User: What is the starting design, and how does it sit on its target?

Target, a Golgi to ER traffic protein 4-like protein from Phaseoleae: MSRQRSKRAELPPAQENIEKLEKVVNEGNYYGAQQIYKSISARYVSAERYSEALDILHSGACIQLSHAQVTCGAELALLFVETLGKGKIPYDDEILDRLKKIYKLFPRVPLPQHLWDVDDMQQLSENIGNAKTRVEGCSSFLKAAIK

Starting binder: QDYKEIIREIFEEFLEELEEYYPQAKEALKKLKEKEDEEEKEKQEKLTKIIQELFKIIKELKEILD

A model of the two together, with the target as the first chain:
């Protein structure tokens, strides 16, 4: 009658969620995946399963950034750093490599001399917006990481 | 220890990128104002805001590295 929940089945290993969410992102559902990344990582944090929260957040940041979803990726990157703090995770070589990977996946800031050669006003506006997003997102991520 | 040095290297790489971009953005704004400025006013404002934000972030990063 009542739903019997095994006390061992509250949260699956992070790898199952990572594989599902990467499929969702690869199918182009970036915002749907984003909400699930945030929700599931918060559940891992609440359960004090910090390693698994870190895995899902890192995977999400990397794949969103690789699809040029900078706003989504930056948000997950900030949550990754926050989770390092909450779990008091030491910055060992593995963590540093993961931070560096996130940094390198941010799109490059467009070179301004190419702004002059663009006759398409829409392209110019996009270049300006991308530079702003890169500067703001990457700066926030790095400032959080050094604390 | 080694982690602080690695983080500092990432910061220096980012600062180097921004310091390369900043003067080029200022030159681009100058040239944009010399061309067809009336229709380009919105783009000038967006670029001006980016230049102001770059200056602020560069200053903050230099303070962190000091």

Advisor: The binder lays two helices against a largely helical surface. Helix 1 runs from Y91 and L96 past Y103 and L142 to W116, while helix 2 follows M121, I128, V135 and K143. Residues numbered up to 66 are the binder's; higher numbers are the target's. All structures and binding effects here are model predictions, with no assay behind them. Each candidate is compared with the reference, the best design so far.

User: What do I6L and E13D do? In helix 1, I6 rests on L96 and E13 on Y103.

Advisor: Predicted affinity holds steady, so the reference stays. L6 still meets L96, and D13 hydrogen-bonds to Y103. Both edits conserve their chemistry, which may explain the tie.

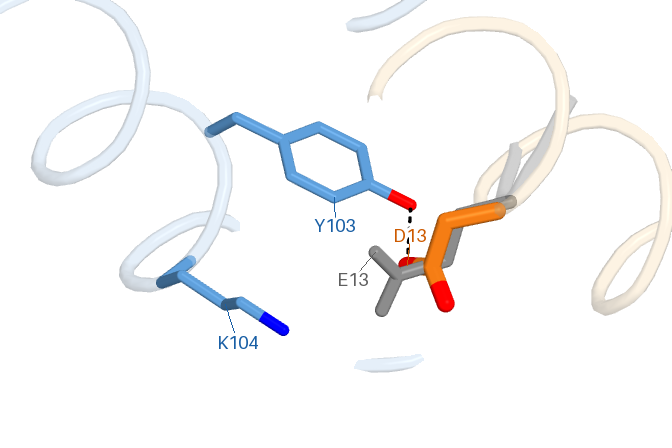
E13D beside target Y103 and K104, with the old side chain gray, the new one orange and target residues blue. These views use one predicted model apiece and draw its polar contacts as dashes; the text goes by what most predictions agree on, which may be fewer bonds.

User: And F11Y with L32A? F11 lies against L142 and I146, and L32 against W116.

Advisor: Predicted affinity hardly moves, and neither edit is kept. Y11 retains both partners, while A32 loses W116, suggesting that contact is dispensable.

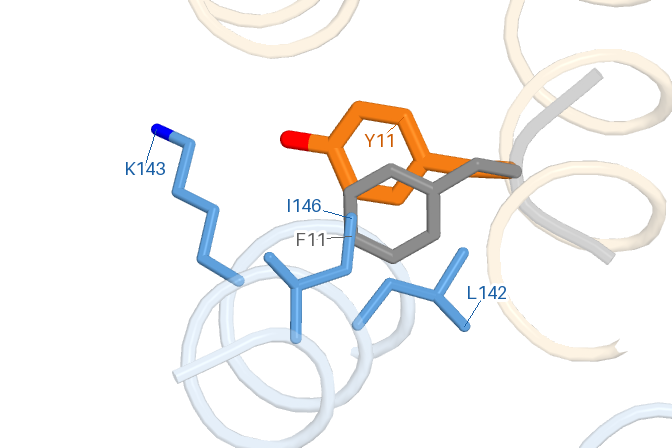
F11Y with target L142, K143 and I146.

User: What about Y3W, E13Y, Y21L and I64Q? Y3 touches Y91 and L96, E13 touches Y103, Y21 meets V109, P110 and P112, and helix 2's I64 meets K143 and I146.

Advisor: They are predicted to destabilize the complex and are dropped. The model cannot place this binder reliably, so contacts offer no explanation.

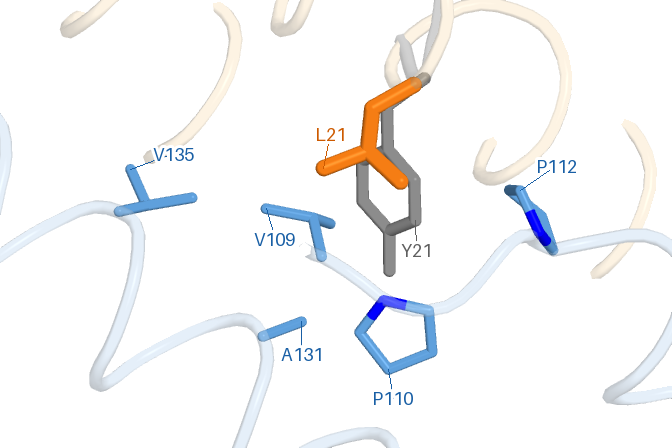
Y21L, overlaid on the earlier pose, near target V109, P110 and P112.

User: How do E40Q and L54R fare in helix 2? E40 grazes M121, and L54 sits on V135.

Advisor: Predicted affinity is about level, leaving the reference in place. Q40 has no lasting partner, and R54 only brushes V109, A131 and V135. Arginine's long, flexible chain may let its charge avoid this hydrophobic patch.

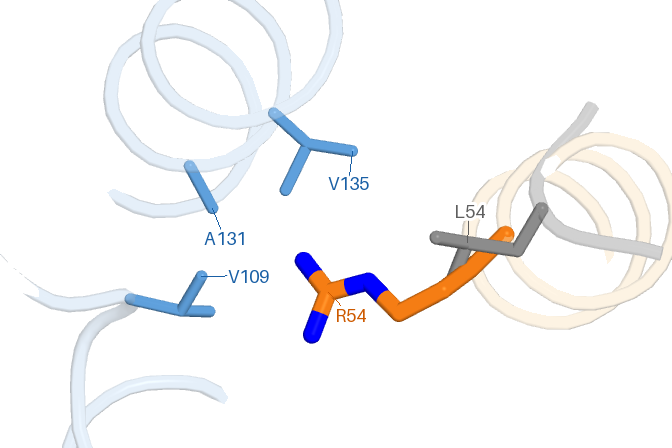
L54R near target V109, A131 and V135.

User: What of E17M and A28K? E17 forms a salt bridge with R134 and hydrogen-bonds to V109's backbone; A28 touches W116.

Advisor: Predicted affinity falls, so both are discarded. No dependable pose emerges. Methionine cannot replace the salt bridge, a plausible cost, though A28K may contribute.

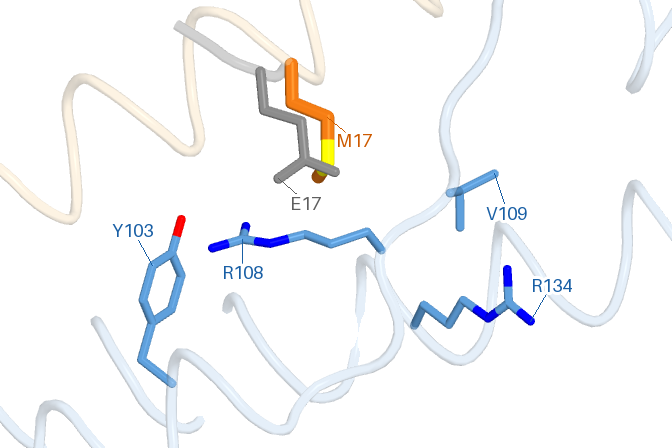
E17M near target R108, V109 and R134.

User: Suppose F11Y, at the L142 and I146 patch, comes with E20D, where E20 has no regular partner?

Advisor: The complex is predicted to be about as stable, and the reference stands. Y11 also reaches K143, while D20 stays unengaged. The added hydroxyl again seems merely tolerated.

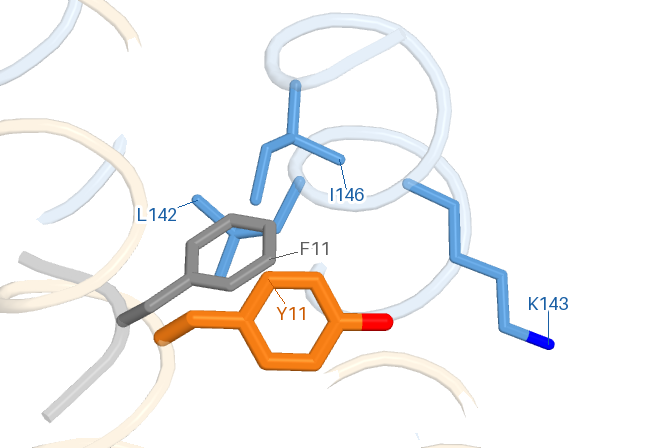
F11Y against target L142, K143 and I146.

User: What happens with K46F and I64K? K46, in helix 2, hydrogen-bonds to S125 and leans on I128; I64 contacts K143 and I146.

Advisor: The pair is predicted to destabilize the complex and is set aside. The pose is uncertain. A lysine near K143 could be repelled, but that is conjecture.

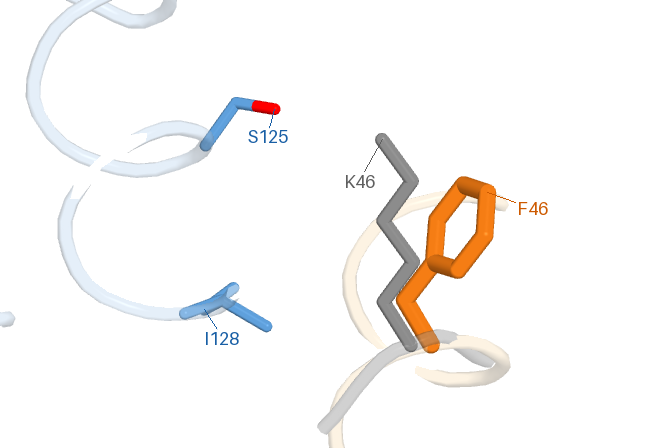
K46F, overlaid on the earlier pose, with target S125 and I128.

User: And Y3R with K46Y? Y3 rests on Y91 and L96, and K46 on S125 and I128.

Advisor: Predicted affinity rises, making this the reference. R3 lies along Y91, I146 and K147 and hydrogen-bonds to K147's backbone. Y46 covers M121, S125 and I128. Arginine's reach and tyrosine's broad face could each help; their effects aren't separated.

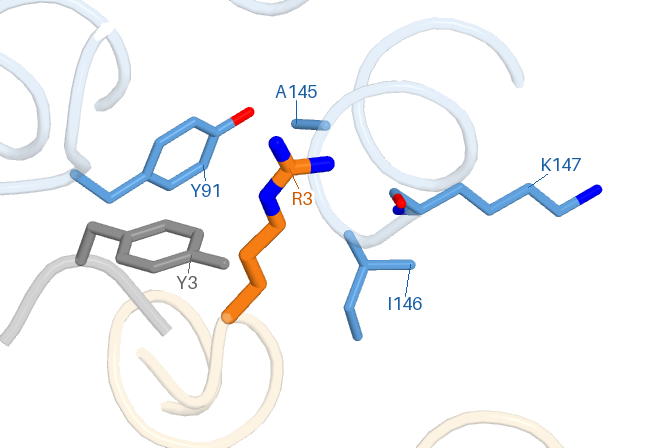
Y3R with target Y91, I146 and K147, the earlier binder overlaid on the new pose.

User: What do K4S and E42I change? K4 touches I146, and E42 touches M121.

Advisor: Predicted affinity falls, and the reference is retained. I42 still meets M121, but S4 loses I146 and R3 loses its bond to K147. Serine may be too short to support this end of helix 1.

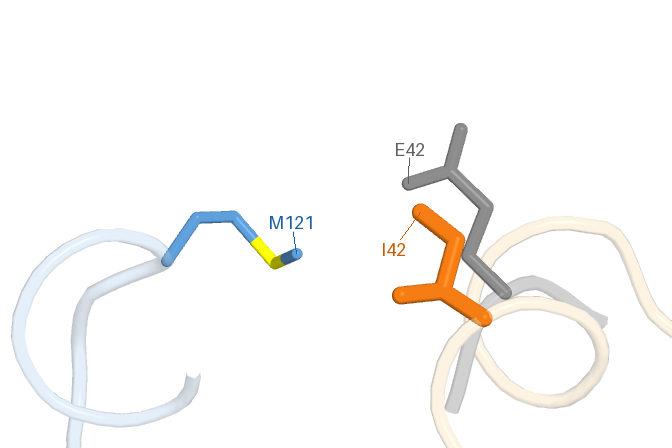
E42I beside target M121.

User: How about F11M and E53S? F11 contacts L142 and I146, while E53, in helix 2, sits near the like-charged E136.

Advisor: They are predicted to stabilize the complex greatly, and both join the reference. M11 fits against L142, K143 and I146, and S53 hydrogen-bonds to E136. Replacing repulsion with a hydrogen bond is a likely reason, although flexible methionine may also fit better than a ring.

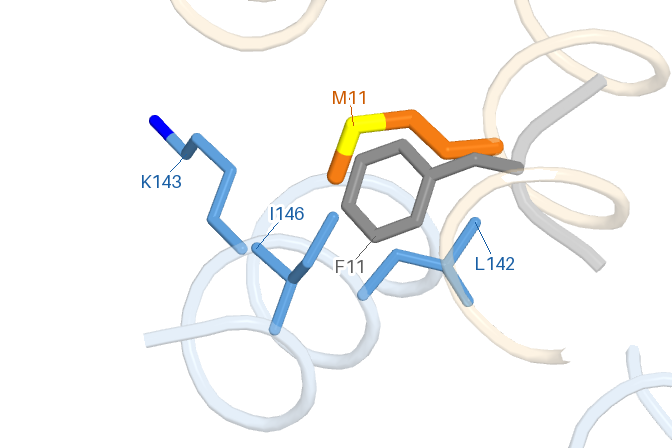
F11M against target L142, K143 and I146.

User: Consider I10L, F14L, Q24T and A28L, all in helix 1. I10 touches K100, Y103 and L142, and F14 spans Y103, R134, V135, C138, S139 and L142. Q24 meets L111 and P112 and hydrogen-bonds to Q113; A28 touches P112.

Advisor: Predicted affinity rises, and all four are carried forward. The pose shifts: L10 keeps Y103 and L142, and L14 settles on V135, C138 and S139. T24 now meets L111, L124 and I128, and L28 meets M121, L124 and S125. Less bulk at 14 and more at 28 may together seat the helix along this hydrophobic stretch.

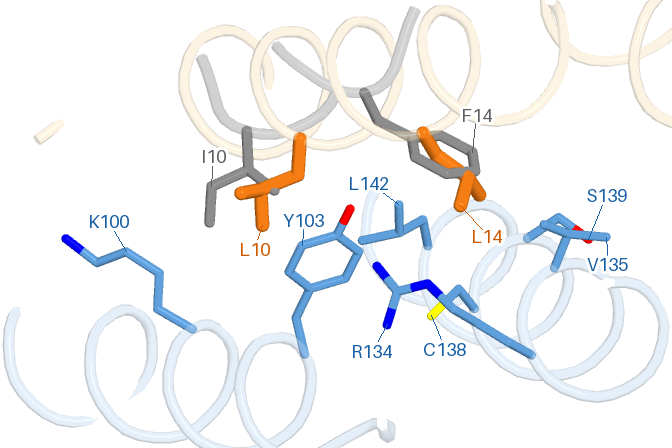
F14L and I10L among target Y103, V135, C138, S139 and L142.

User: What follows from E13Q, E17Q, Y21H and E60S? E13 skims Y103 and R108, and Y21 lies on L111, A131 and V135. E17 forms salt bridges with R108 and R134, as E60 does with K143.

Advisor: Predicted affinity falls sharply, so none is adopted. Q13 touches Y103, and Q17, H21 and S60 hydrogen-bond to Y103, V109's backbone and K143, respectively. These bonds probably cannot repay the lost salt bridges, and H21 also gives up V135.

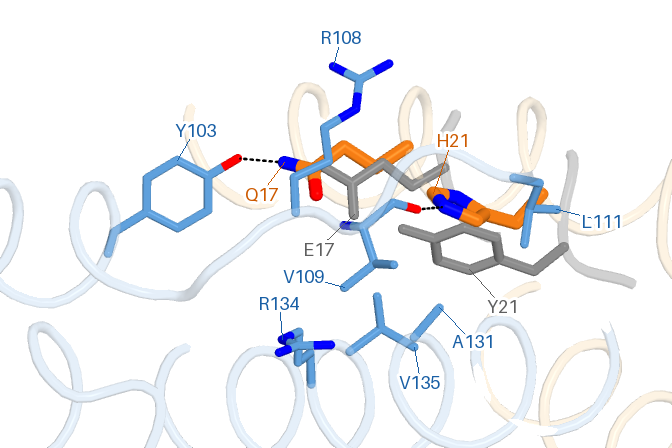
Y21H and E17Q near target Y103, R108, V109, L111 and R134.

User: And R3Y, K31E, S53A and I57V? R3 now touches Y91 and L96 and bonds to the backbone of A145 and K147. K31 grazes W116 and M121. S53 touches K132 and bonds to E136, while I57 meets V135 and E136.

Advisor: This set is predicted to destabilize the complex and is not kept. E31 gains hydrogen bonds to H114 and L115's backbone, but Y3 and A53 lose their predecessors' bonds, and V57 no longer reaches E136. Those losses may outweigh the gain.

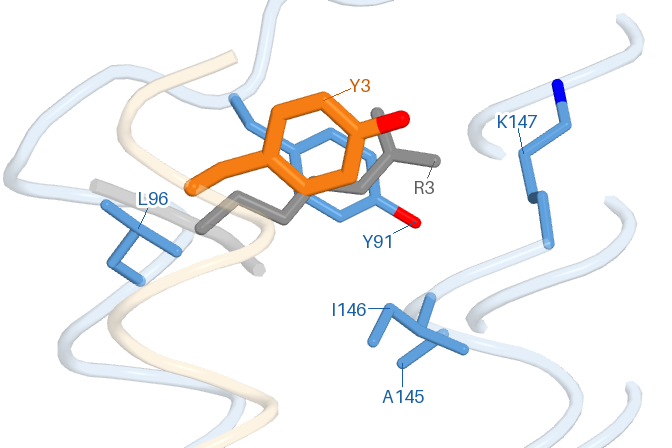
R3Y with target Y91, L96, A145 and K147.

User: What about K31E with L47A? K31 lightly touches W116 and M121, and L47, in helix 2, rests on I128.

Advisor: Predicted affinity falls steeply, and the reference remains. E31 lies against M121, but A47 loses I128, as does T24. Thinner hydrophobic cover over I128 could be responsible, though the charge reversal cannot be excluded.

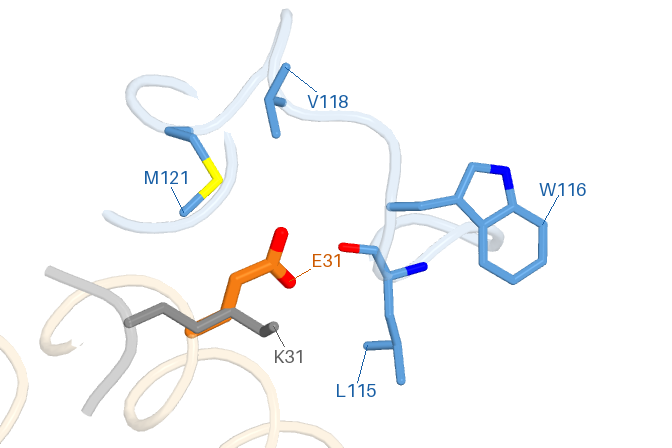
K31E near target W116, V118 and M121.

User: How do R3M, I7L, E13H and I64L compare? R3 bonds to the backbone of A145 and K147, I7 contacts L142, A145 and I146, E13 skims Y103 and R108, and I64 touches K143.

Advisor: They are predicted to destabilize the complex severely and are discarded. H13 bonds to Y103 and L64 keeps K143, but L7 loses L142. M3 touches Y91 and L96 without the backbone bonds, echoing Y3 and suggesting that arginine's hydrogen-bonding tip matters.

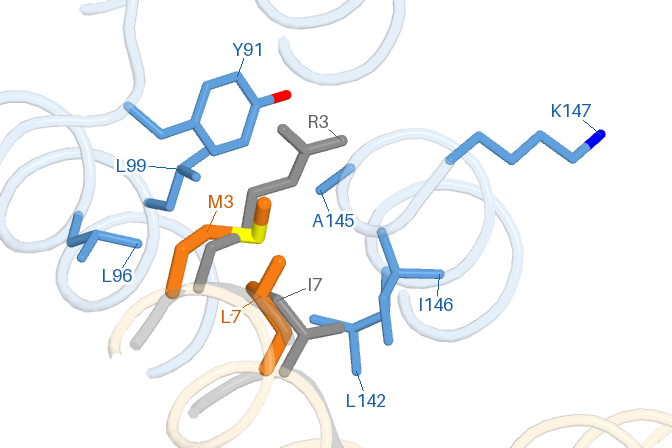
I7L and R3M near target Y91, L96, L142, A145 and K147.

User: What about Q1R, E20L, L28I and L47P? Q1, at the binder's tip, brushes D93 and L96, and E20 brushes L111. L28 meets M121, L124 and S125, and L47 meets I128.

Advisor: Predicted affinity falls, leaving the reference unchanged. R1 forms a salt bridge with D93 but approaches the like-charged K100, and L20 remains marginal. I28 moves to W116 and L124, and P47 only skims the surface around I128. Like alanine, proline may cover I128 poorly, and it could also distort helix 2.

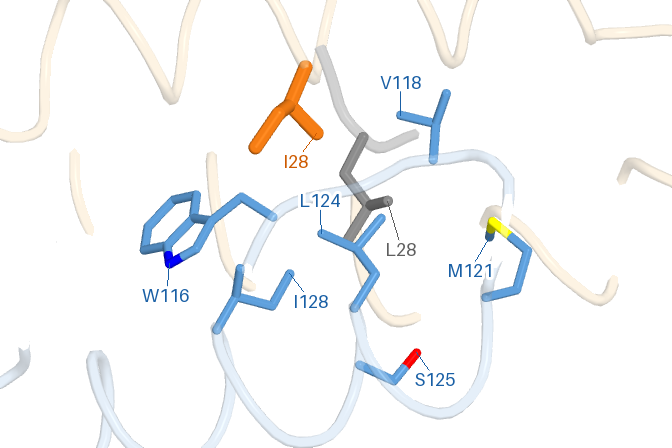
L28I among target W116, M121, L124 and S125.

User: Which design comes out best overall?

Advisor: The one carrying Y3R, I10L, F11M, F14L, Q24T, A28L, K46Y and E53S. Its predicted affinity is far above the start's, and its interface is modelled with confidence.

Final binder: QDRKEIIRELMEELLEELEEYYPTAKELLKKLKEKEDEEEKEKQEYLTKIIQSLFKIIKELKEILD

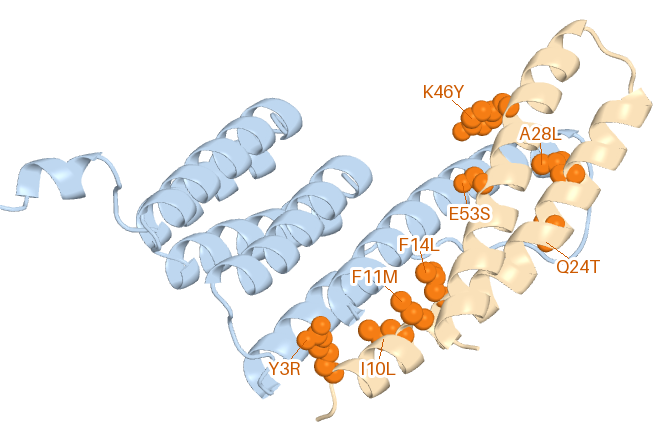
The whole final complex, with the target pale blue, the binder pale orange and side chains that differ from the start as orange spheres.

User: What does this target want from a binder?

Advisor: The predictions favor a hydrophobic strip along helix 1: I7, L10, M11 and L14 over the surface from V135 to I146, then Y21, T24 and L28 toward L111, L124 and M121. In helix 2, they favor L47 and I50 covering I128, with I57 on V135.

Around that core, they favor polar partners: arginine at 3 for the backbone of A145 and K147, glutamate at 17 for R108 and R134, glutamate at 60 for K143, and a small hydrogen-bonding residue at 53 for E136.

They argue against an acid facing E136, neutralizing E17, shortening K4, and alanine or proline at 47. Because the edits come in groups, these preferences for individual positions remain inferences.